Designing a minibinder against a Knr4/Smi1-like domain-containing protein

The target is a Knr4/Smi1-like domain-containing protein from Methylobacteriaceae.

Target sequence: MAHDVAELLHLLWRLNDKDDVRQSLEGPSAPCADIATLAPETTMPLSPLLRARFAYAGAWDRAAFGQTWPGLAQIAATTALVRDRPWHVGHVATMSGAFPVQVGPSRIALYGLDAARGDATYLVWCTDTVEPAVCAFYGGGCDRFLDLSGYLAFLVGERSHDDSAEMMPGTSPPRTRRSWCSAVA

Starting binder: LKRKFTRKRLEERLTLTLEFIDWLEDMMANSDSDGHTEQQKEDVRELYAIYQERRDEIREMLKQV

A model of the two together, with the target as the first chain:
């Protein structure tokens, strides 16, 4: 039997607490129909799983792998702060090449980050389905999950990473120094 | 909650991280001859610090597996 998102989030909180993670949760985000994407002034519809996520809590410091998960209202501003960081530009480039269809900034949203470590978790609308995929950059690599439920199940130990993601292509260094991930060139 | 990596998975991530570090060191050694801007040099230095920290963290996790 699969847990719903609220149950998985509560399990994650309990496991973090048991492990003495110095986590901090803000109250639920105000209801909203949309989530900001990586493209300026652009949104995607808030899916049922994402509604449950933001109904459970707003900003969640140290939720997973040292990452903060911003509250819904903070995602646009957080995205603007990291837009030109080389680690973020590199992650976007990796995701753009990882799906059968071209995926651009208007179909990607920031879900979580640790800017000092250059780690982040993204939501990717790579098909016409309601639920986005989750691409998680942590621990020196990237894992992809079918949706938020799969990612949360992995985090709480209900699934292994082998059950939840294909390894993403493009995690190797660029072939040329001139093509190193720079959005400003 | 700590995620539980297998030794094999950690070793694969360490290999990739070390390849990135080697690449970044090559970038820094050739930045002038390649005509890098100051922003590009700053970007490479930021990534270098990040990947060095990742290497150290993966090595620490390998002690626990």
């Amino acid at each position: 039997m699969a847990h719903d998102v609220a149950e998985l989030l509560h399990l994650l909180w309990r496991l973090n607490d048991k492990d003495d993670v110095r986590q901090s949760l803000e109250g639920p985000s105000a209801p909203c129909a949309d989530i900001a994407t990586l493209a300026p002034e652009t949104t995607m519809p808030l899916s049922p799983l994402l509604r449950a996520r933001f109904a459970y809590a707003g900003a969640w410091d140290r939720a997973a792998f040292g990452q903060t998960w911003p509250g819904l209202a903070q995602i646009a501003a957080t995205t603007a702060l990291v837009r030109d960081r080389p680690w973020h530009v590199g992650h976007v480039a990796t995701m753009s090449g990882a799906f059968p269809v071209q995926v651009g900034p208007s179909r990607i949203a920031l879900y979580g980050l640790d800017a000092a470590r250059g780690d982040a978790t993204y939501l990717v609308w790579c098909t016409d389905t309601v639920e986005p995929a989750v691409c998680a950059f942590y621990g020196g690599g990237c894992d992809r999950f079918l949706d938020l439920s799969g990612y949360l199940a992995f985090l709480v130990g209900e699934r292994s990473h082998d059950d939840s993601a294909e390894m993403m292509p493009g995690t190797s260094p660029p072939r040329t120094r001139r093509s190193w991930c720079s959005a400003v060139a | 909650l700590k995620r539980k990596f297998t030794r094999k998975r950690l070793e694969e991530r360490l290999t990739l991280t070390l390849e990135f570090i080697d690449w970044l060191e090559d970038m820094m050694a050739n930045s002038d001859s390649d005509g890098h801007t100051e922003q590009q040099k700053e970007d490479v230095r930021e990534l270098y610090a990040i990947y060095q920290e990742r290497r150290d963290e993966i090595r620490e996790m390998l002690k626990q597996v």

All structures and outcomes here are computed predictions, plausible but not verified by measurement.

Round 1. Problem: Binder E46, in helix 2, forms a salt bridge with target R85 and rests against target P86. How does E46D change predicted affinity? Solution: Predicted affinity falls sharply, and the starting design remains the incumbent. The variant cannot be placed reliably on the target, so its contacts offer no explanation. Aspartate keeps the charge but is shorter and less suited to helices, which may unsettle this segment.

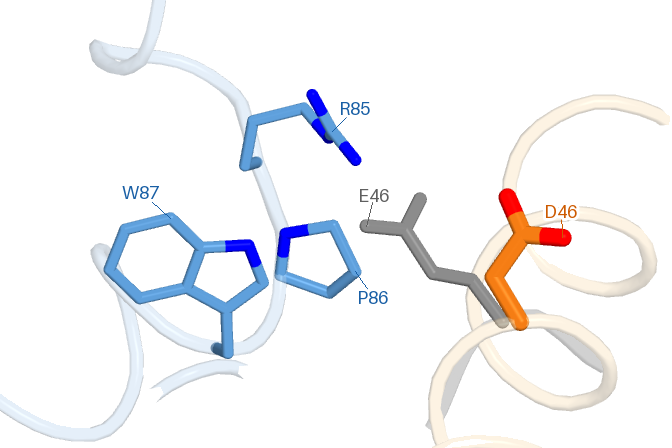
E46D overlaid on the earlier pose near target R85, P86 and W87, with the old side chain gray, the new one orange and target residues blue. In every panel, a dashed line is a polar contact in that particular model; some don't hold up in repeat predictions, and the text doesn't count them.

Round 2. Problem: Binder D26, in helix 1, forms a salt bridge with target R177. Is D26N a gain-of-affinity edit? Solution: No, it reduces predicted affinity, and the incumbent stays. N26 only grazes R177. The amide is about the same size as the acid, so the missing negative charge is the likely cause.

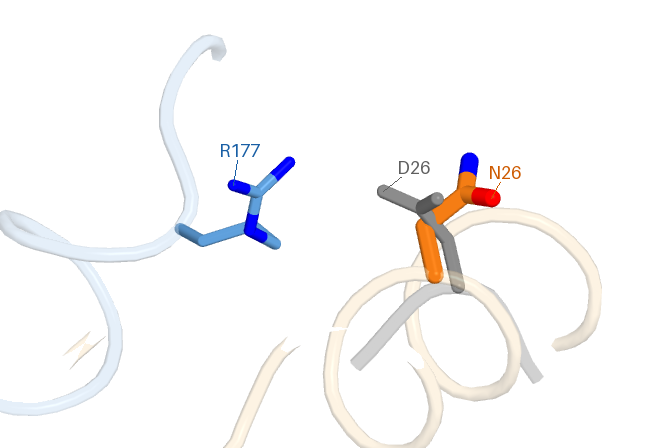
D26N beside target R177.

Round 3. Problem: Binder R54, in helix 2, hydrogen-bonds to the target backbone at R117 and G118 and forms a salt bridge with target D119. What is the likely effect of R54K? Solution: A predicted gain in binding, making this variant the incumbent. K54 keeps the R117 bond and the D119 bridge but gives up the G118 bond. Elsewhere, binder L16 and H36 meet target M167 and C181, respectively, while binder E19 and I50 leave target P173 and R117. The slimmer lysine may let the interface settle differently while preserving the charge pair.

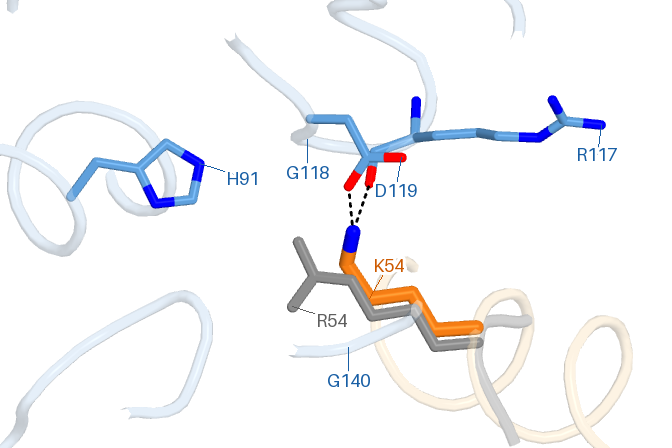
R54K with target R117, G118 and D119.

Round 4. Problem: Binder L47, in helix 2, lies against target P86, W87 and W180. Does L47A help or hurt? Solution: It helps predicted binding, and the incumbent becomes R54K+L47A. A47 touches only P86, and the binder shifts. Binder L1, R3 and L16 pick up target L155, F154 and G141, respectively, while binder K4 loses its contacts with target F65, F154 and L155. Removing bulk probably allows a better overall seating.

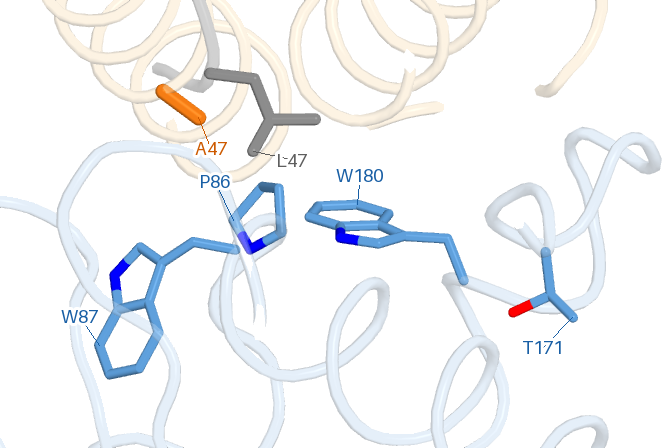
L47A with target P86, W87 and W180.

Round 5. Problem: Binder F20, in helix 1, sits against target G90, H91 and P173. What is the binding outcome of F20L? Solution: A large predicted reduction, so F20 stays. L20 retains only P173, and a new contact between binder I50 and target G118 does not compensate. The broad aromatic ring seems to span a surface that leucine cannot cover.

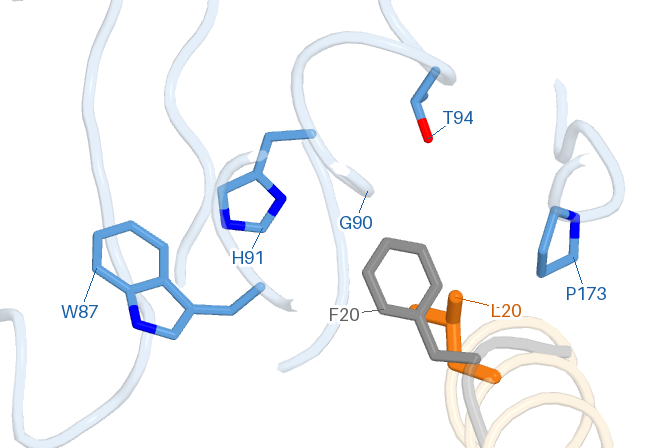
F20L with target G90, H91 and P173.

Round 6. Problem: In the incumbent, binder E46 still pairs with target R85. What change in predicted affinity results from E46Y? Solution: Predicted affinity holds roughly steady, and the edit is not kept. Y46 trades the salt bridge for a hydrogen bond to the backbone of target A116. Binder W23 loses target P174, and binder N30 and D34 lose target R177. The R85 bridge appears replaceable, so its loss alone is unlikely to explain the E46D result.

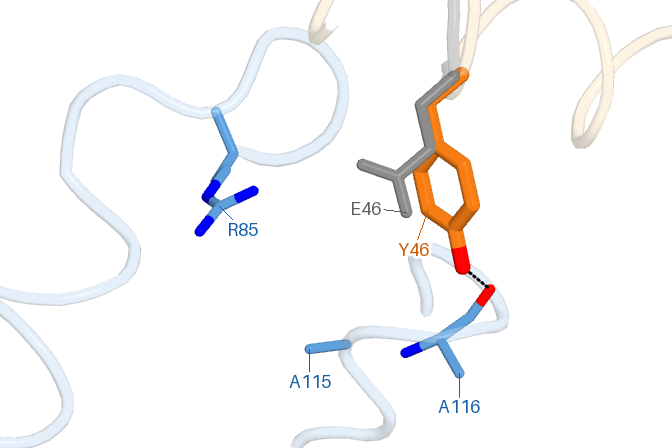
E46Y with target R85, A115 and A116.

Round 7. Problem: Binder R13, in helix 1, hydrogen-bonds to the backbone and side chain of target Y138, lies against target Y138 and G141, and forms a salt bridge with target D143. Is R13W a gain-of-affinity edit? Solution: No, it greatly reduces predicted affinity, and R13 stays. W13 covers target Y138 through G141 and M167, but the hydrogen bonds and salt bridge vanish. Binder L16 also loses target G141, and binder W23 loses target P86. Broader packing apparently cannot replace arginine's polar interactions.

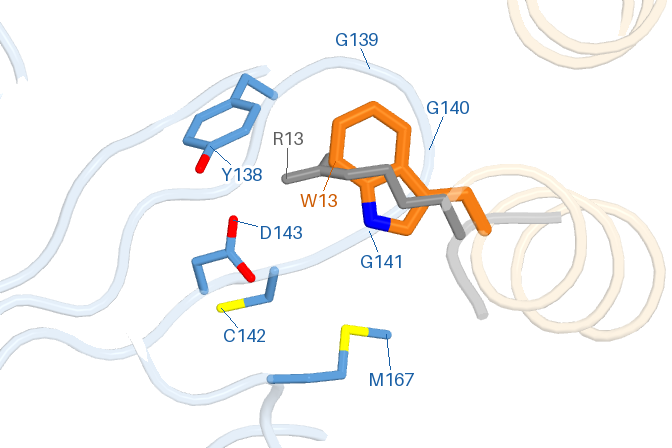
R13W with target Y138 through D143 and M167.

Round 8. Problem: Binder H36, in the loop between the helices, touches target W180. What is the likely effect of H36L? Solution: No real change in predicted binding, so the incumbent stands. L36 makes no lasting contact with the target, which suggests that the histidine contact contributes little.

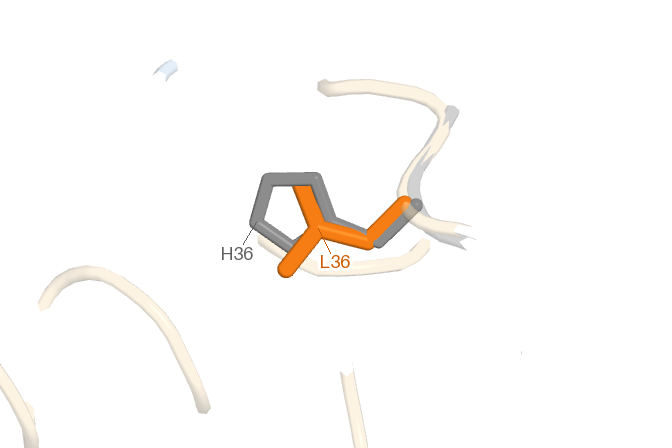
H36L with the old binder overlaid on the new pose and no target residue near enough to draw.

Round 9. Problem: Binder K54 bonds to the backbone of target R117, close to that residue's positive charge, while pairing with target D119 and touching target G140. Does K54R help or hurt? Solution: It hurts predicted binding badly, and K54 stays. R54 keeps all these interactions and adds target G139, while binder W23 loses target G90. The local contacts do not explain so large a drop. As round 3 also suggests, the bulkier arginine may alter how the rest of the binder sits.

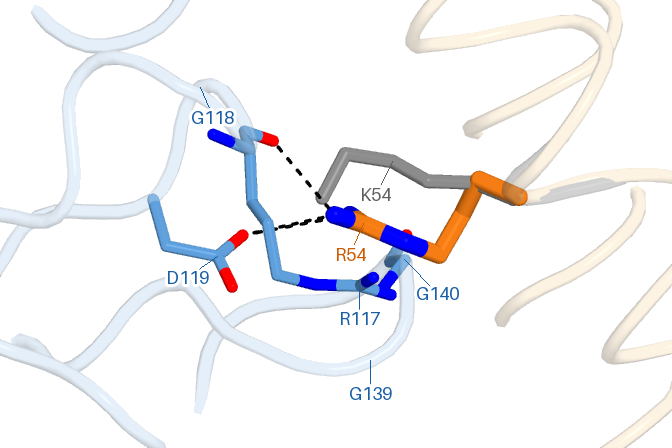
K54R with target R117, D119, G139 and G140.

Round 10. Problem: Binder E57, in helix 2, forms a salt bridge with target R117. What is the binding outcome of E57V? Solution: No meaningful shift is predicted, and E57 stays. V57 has no stable target partner, and the contacts of binder W23 with target P174 and binder D34 with target R177 disappear. However, binder K54 no longer lies near the like charge of R117, which may offset these losses.

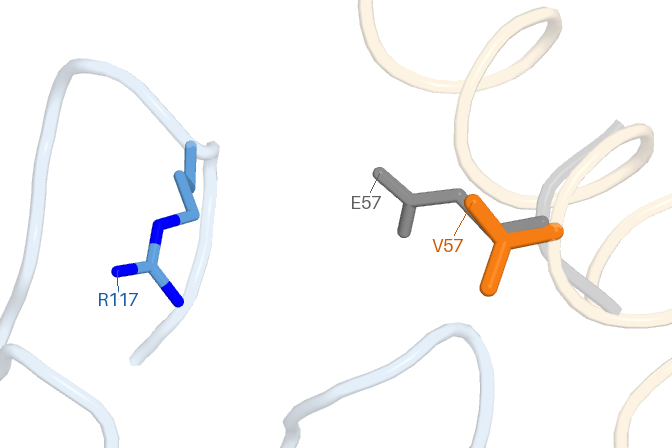
E57V beside target R117.

Round 11. Problem: Binder A47 touches only target P86. How does predicted affinity respond to A47W? Solution: Predicted affinity falls steeply, and A47 stays. W47 reaches target P86, W87, G90 and W180, but binder L1, L16 and F20 lose target L155, G141 and G90, respectively. With alanine ahead of both leucine and tryptophan, bulk here probably props the binder away from contacts elsewhere.

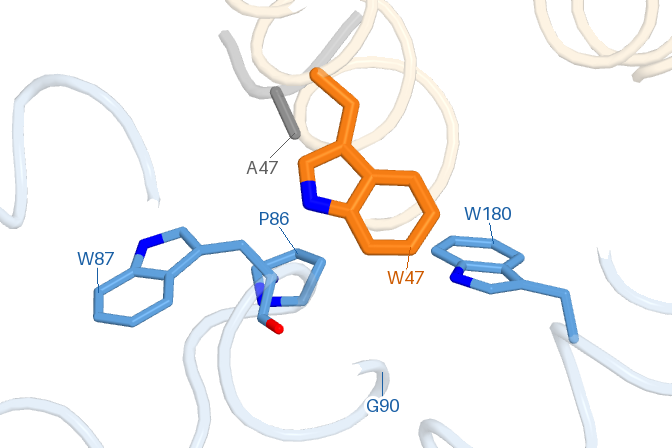
A47W with target P86, W87, G90 and W180.

Round 12. Problem: Binder R13 engages target Y138, G141 and D143 through hydrogen bonds, packing and a salt bridge. Is R13N a gain-of-affinity edit? Solution: No, predicted affinity is much lower, and the incumbent is unchanged. N13 makes just a hydrogen bond to the G141 backbone, and binder W23 loses target P86. Together with R13W, this implies that neither polarity nor size is enough, and that the site favors arginine's combination of reach, charge and hydrogen bonding.

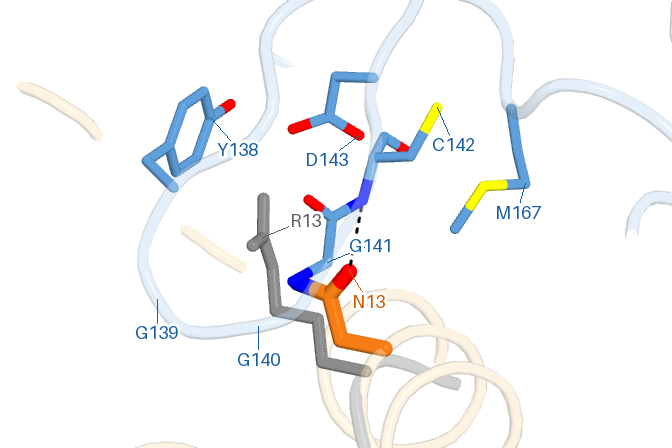
R13N with target Y138 through D143 and M167.

Round 13. Problem: Binder L24, in helix 1, only brushes target P86. What is the likely effect of L24F? Solution: A gain in predicted binding, and the incumbent becomes R54K+L47A+L24F. F24 now rests against P86, while binder W23 gives up its own contact with that proline. The larger side chain probably closes a gap, and aromatic rings generally pair well with proline.

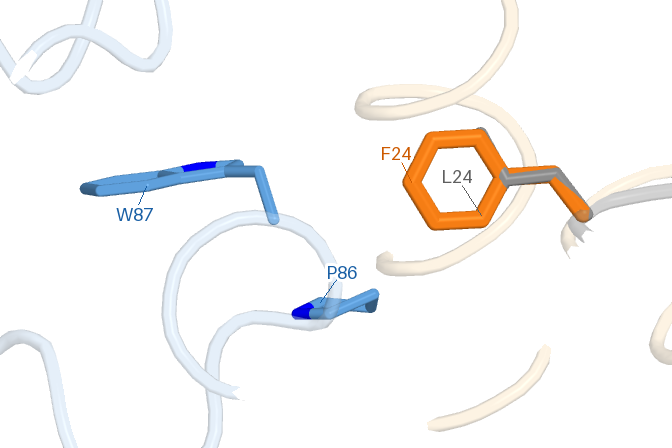
L24F with target P86 and W87.

Round 14. Problem: Binder E57 retains its salt bridge with target R117 in the new incumbent. Does E57Y help or hurt? Solution: Neither, by prediction, so the edit is dropped. Y57 finds no consistent target contact, and binder K54 is again relieved of the nearby R117 charge. As with valine, a lost attraction and a lost repulsion may roughly cancel.

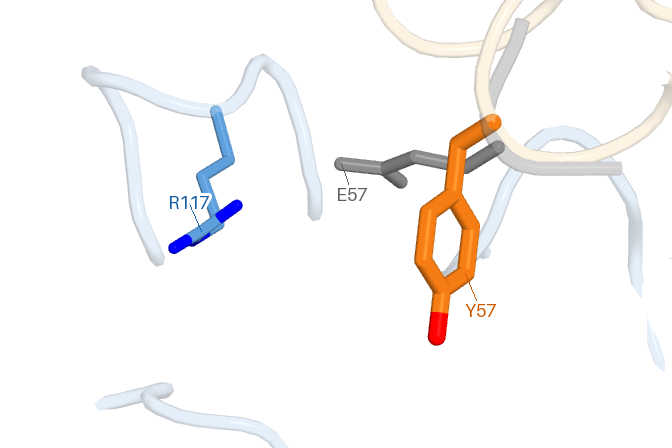
E57Y beside target R117.

Round 15. Problem: Binder D34, in helix 1, has no persistent target contact in the incumbent. What is the binding outcome of D34E? Solution: No meaningful shift in predicted binding, and D34 stays. The longer E34 reaches target R178 without forming a salt bridge, and this touch seems to add little.

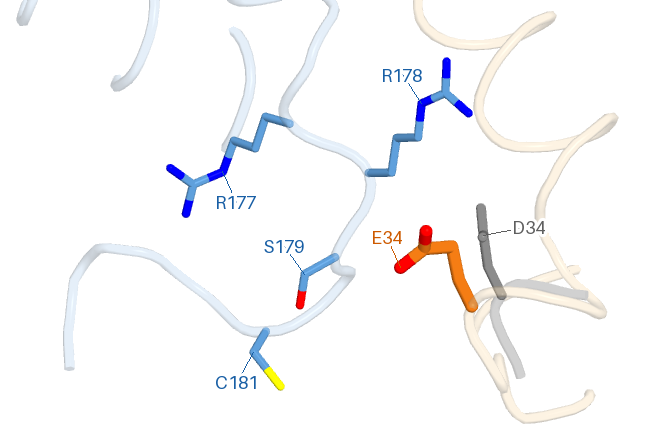
D34E with target R177, R178, S179 and C181.

The best design overall is R54K+L47A+L24F. Its predicted binding is far better than that of the starting design, and its interface is modelled with confidence.

Final binder: LKRKFTRKRLEERLTLTLEFIDWFEDMMANSDSDGHTEQQKEDVREAYAIYQEKRDEIREMLKQV

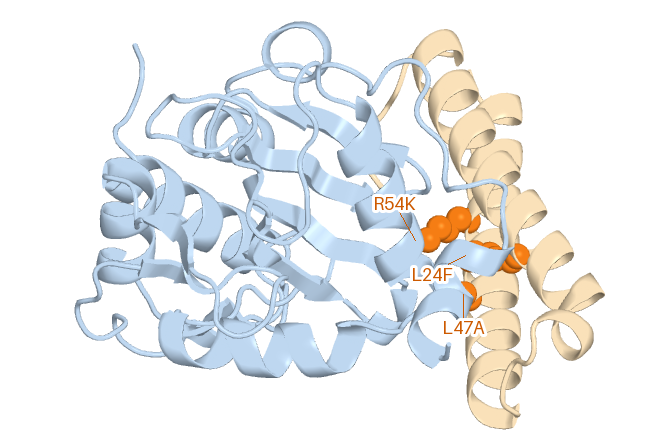
The whole final complex, with the target pale blue, the binder pale orange and the edited side chains F24, A47 and K54 as orange spheres.

The predictions favor a binder with two anchors on helix 1: arginine at 13, reaching target Y138 and D143, and an aromatic ring at 20, spanning target G90, H91 and P173. On the same helix they prefer phenylalanine at 24 against target P86, and an acid at 26 near target R177, although that position is tested only in the starting design. On helix 2 they favor a small side chain at 47 beside target P86, and lysine over arginine at 54 to meet target D119 and the R117 backbone. Binder M27, Q40 and V44 also cover target W180 in the final model, but their contributions are untested.

Binder positions 34, 36 and 57 tolerate the edits tried, and 46 accepts tyrosine. The predictions argue against aspartate at 46, bulk at 47, leucine at 20, removing the charge at 26, and giving up arginine at 13. A side chain that touches more of this target is not necessarily favored, especially if it costs contacts elsewhere.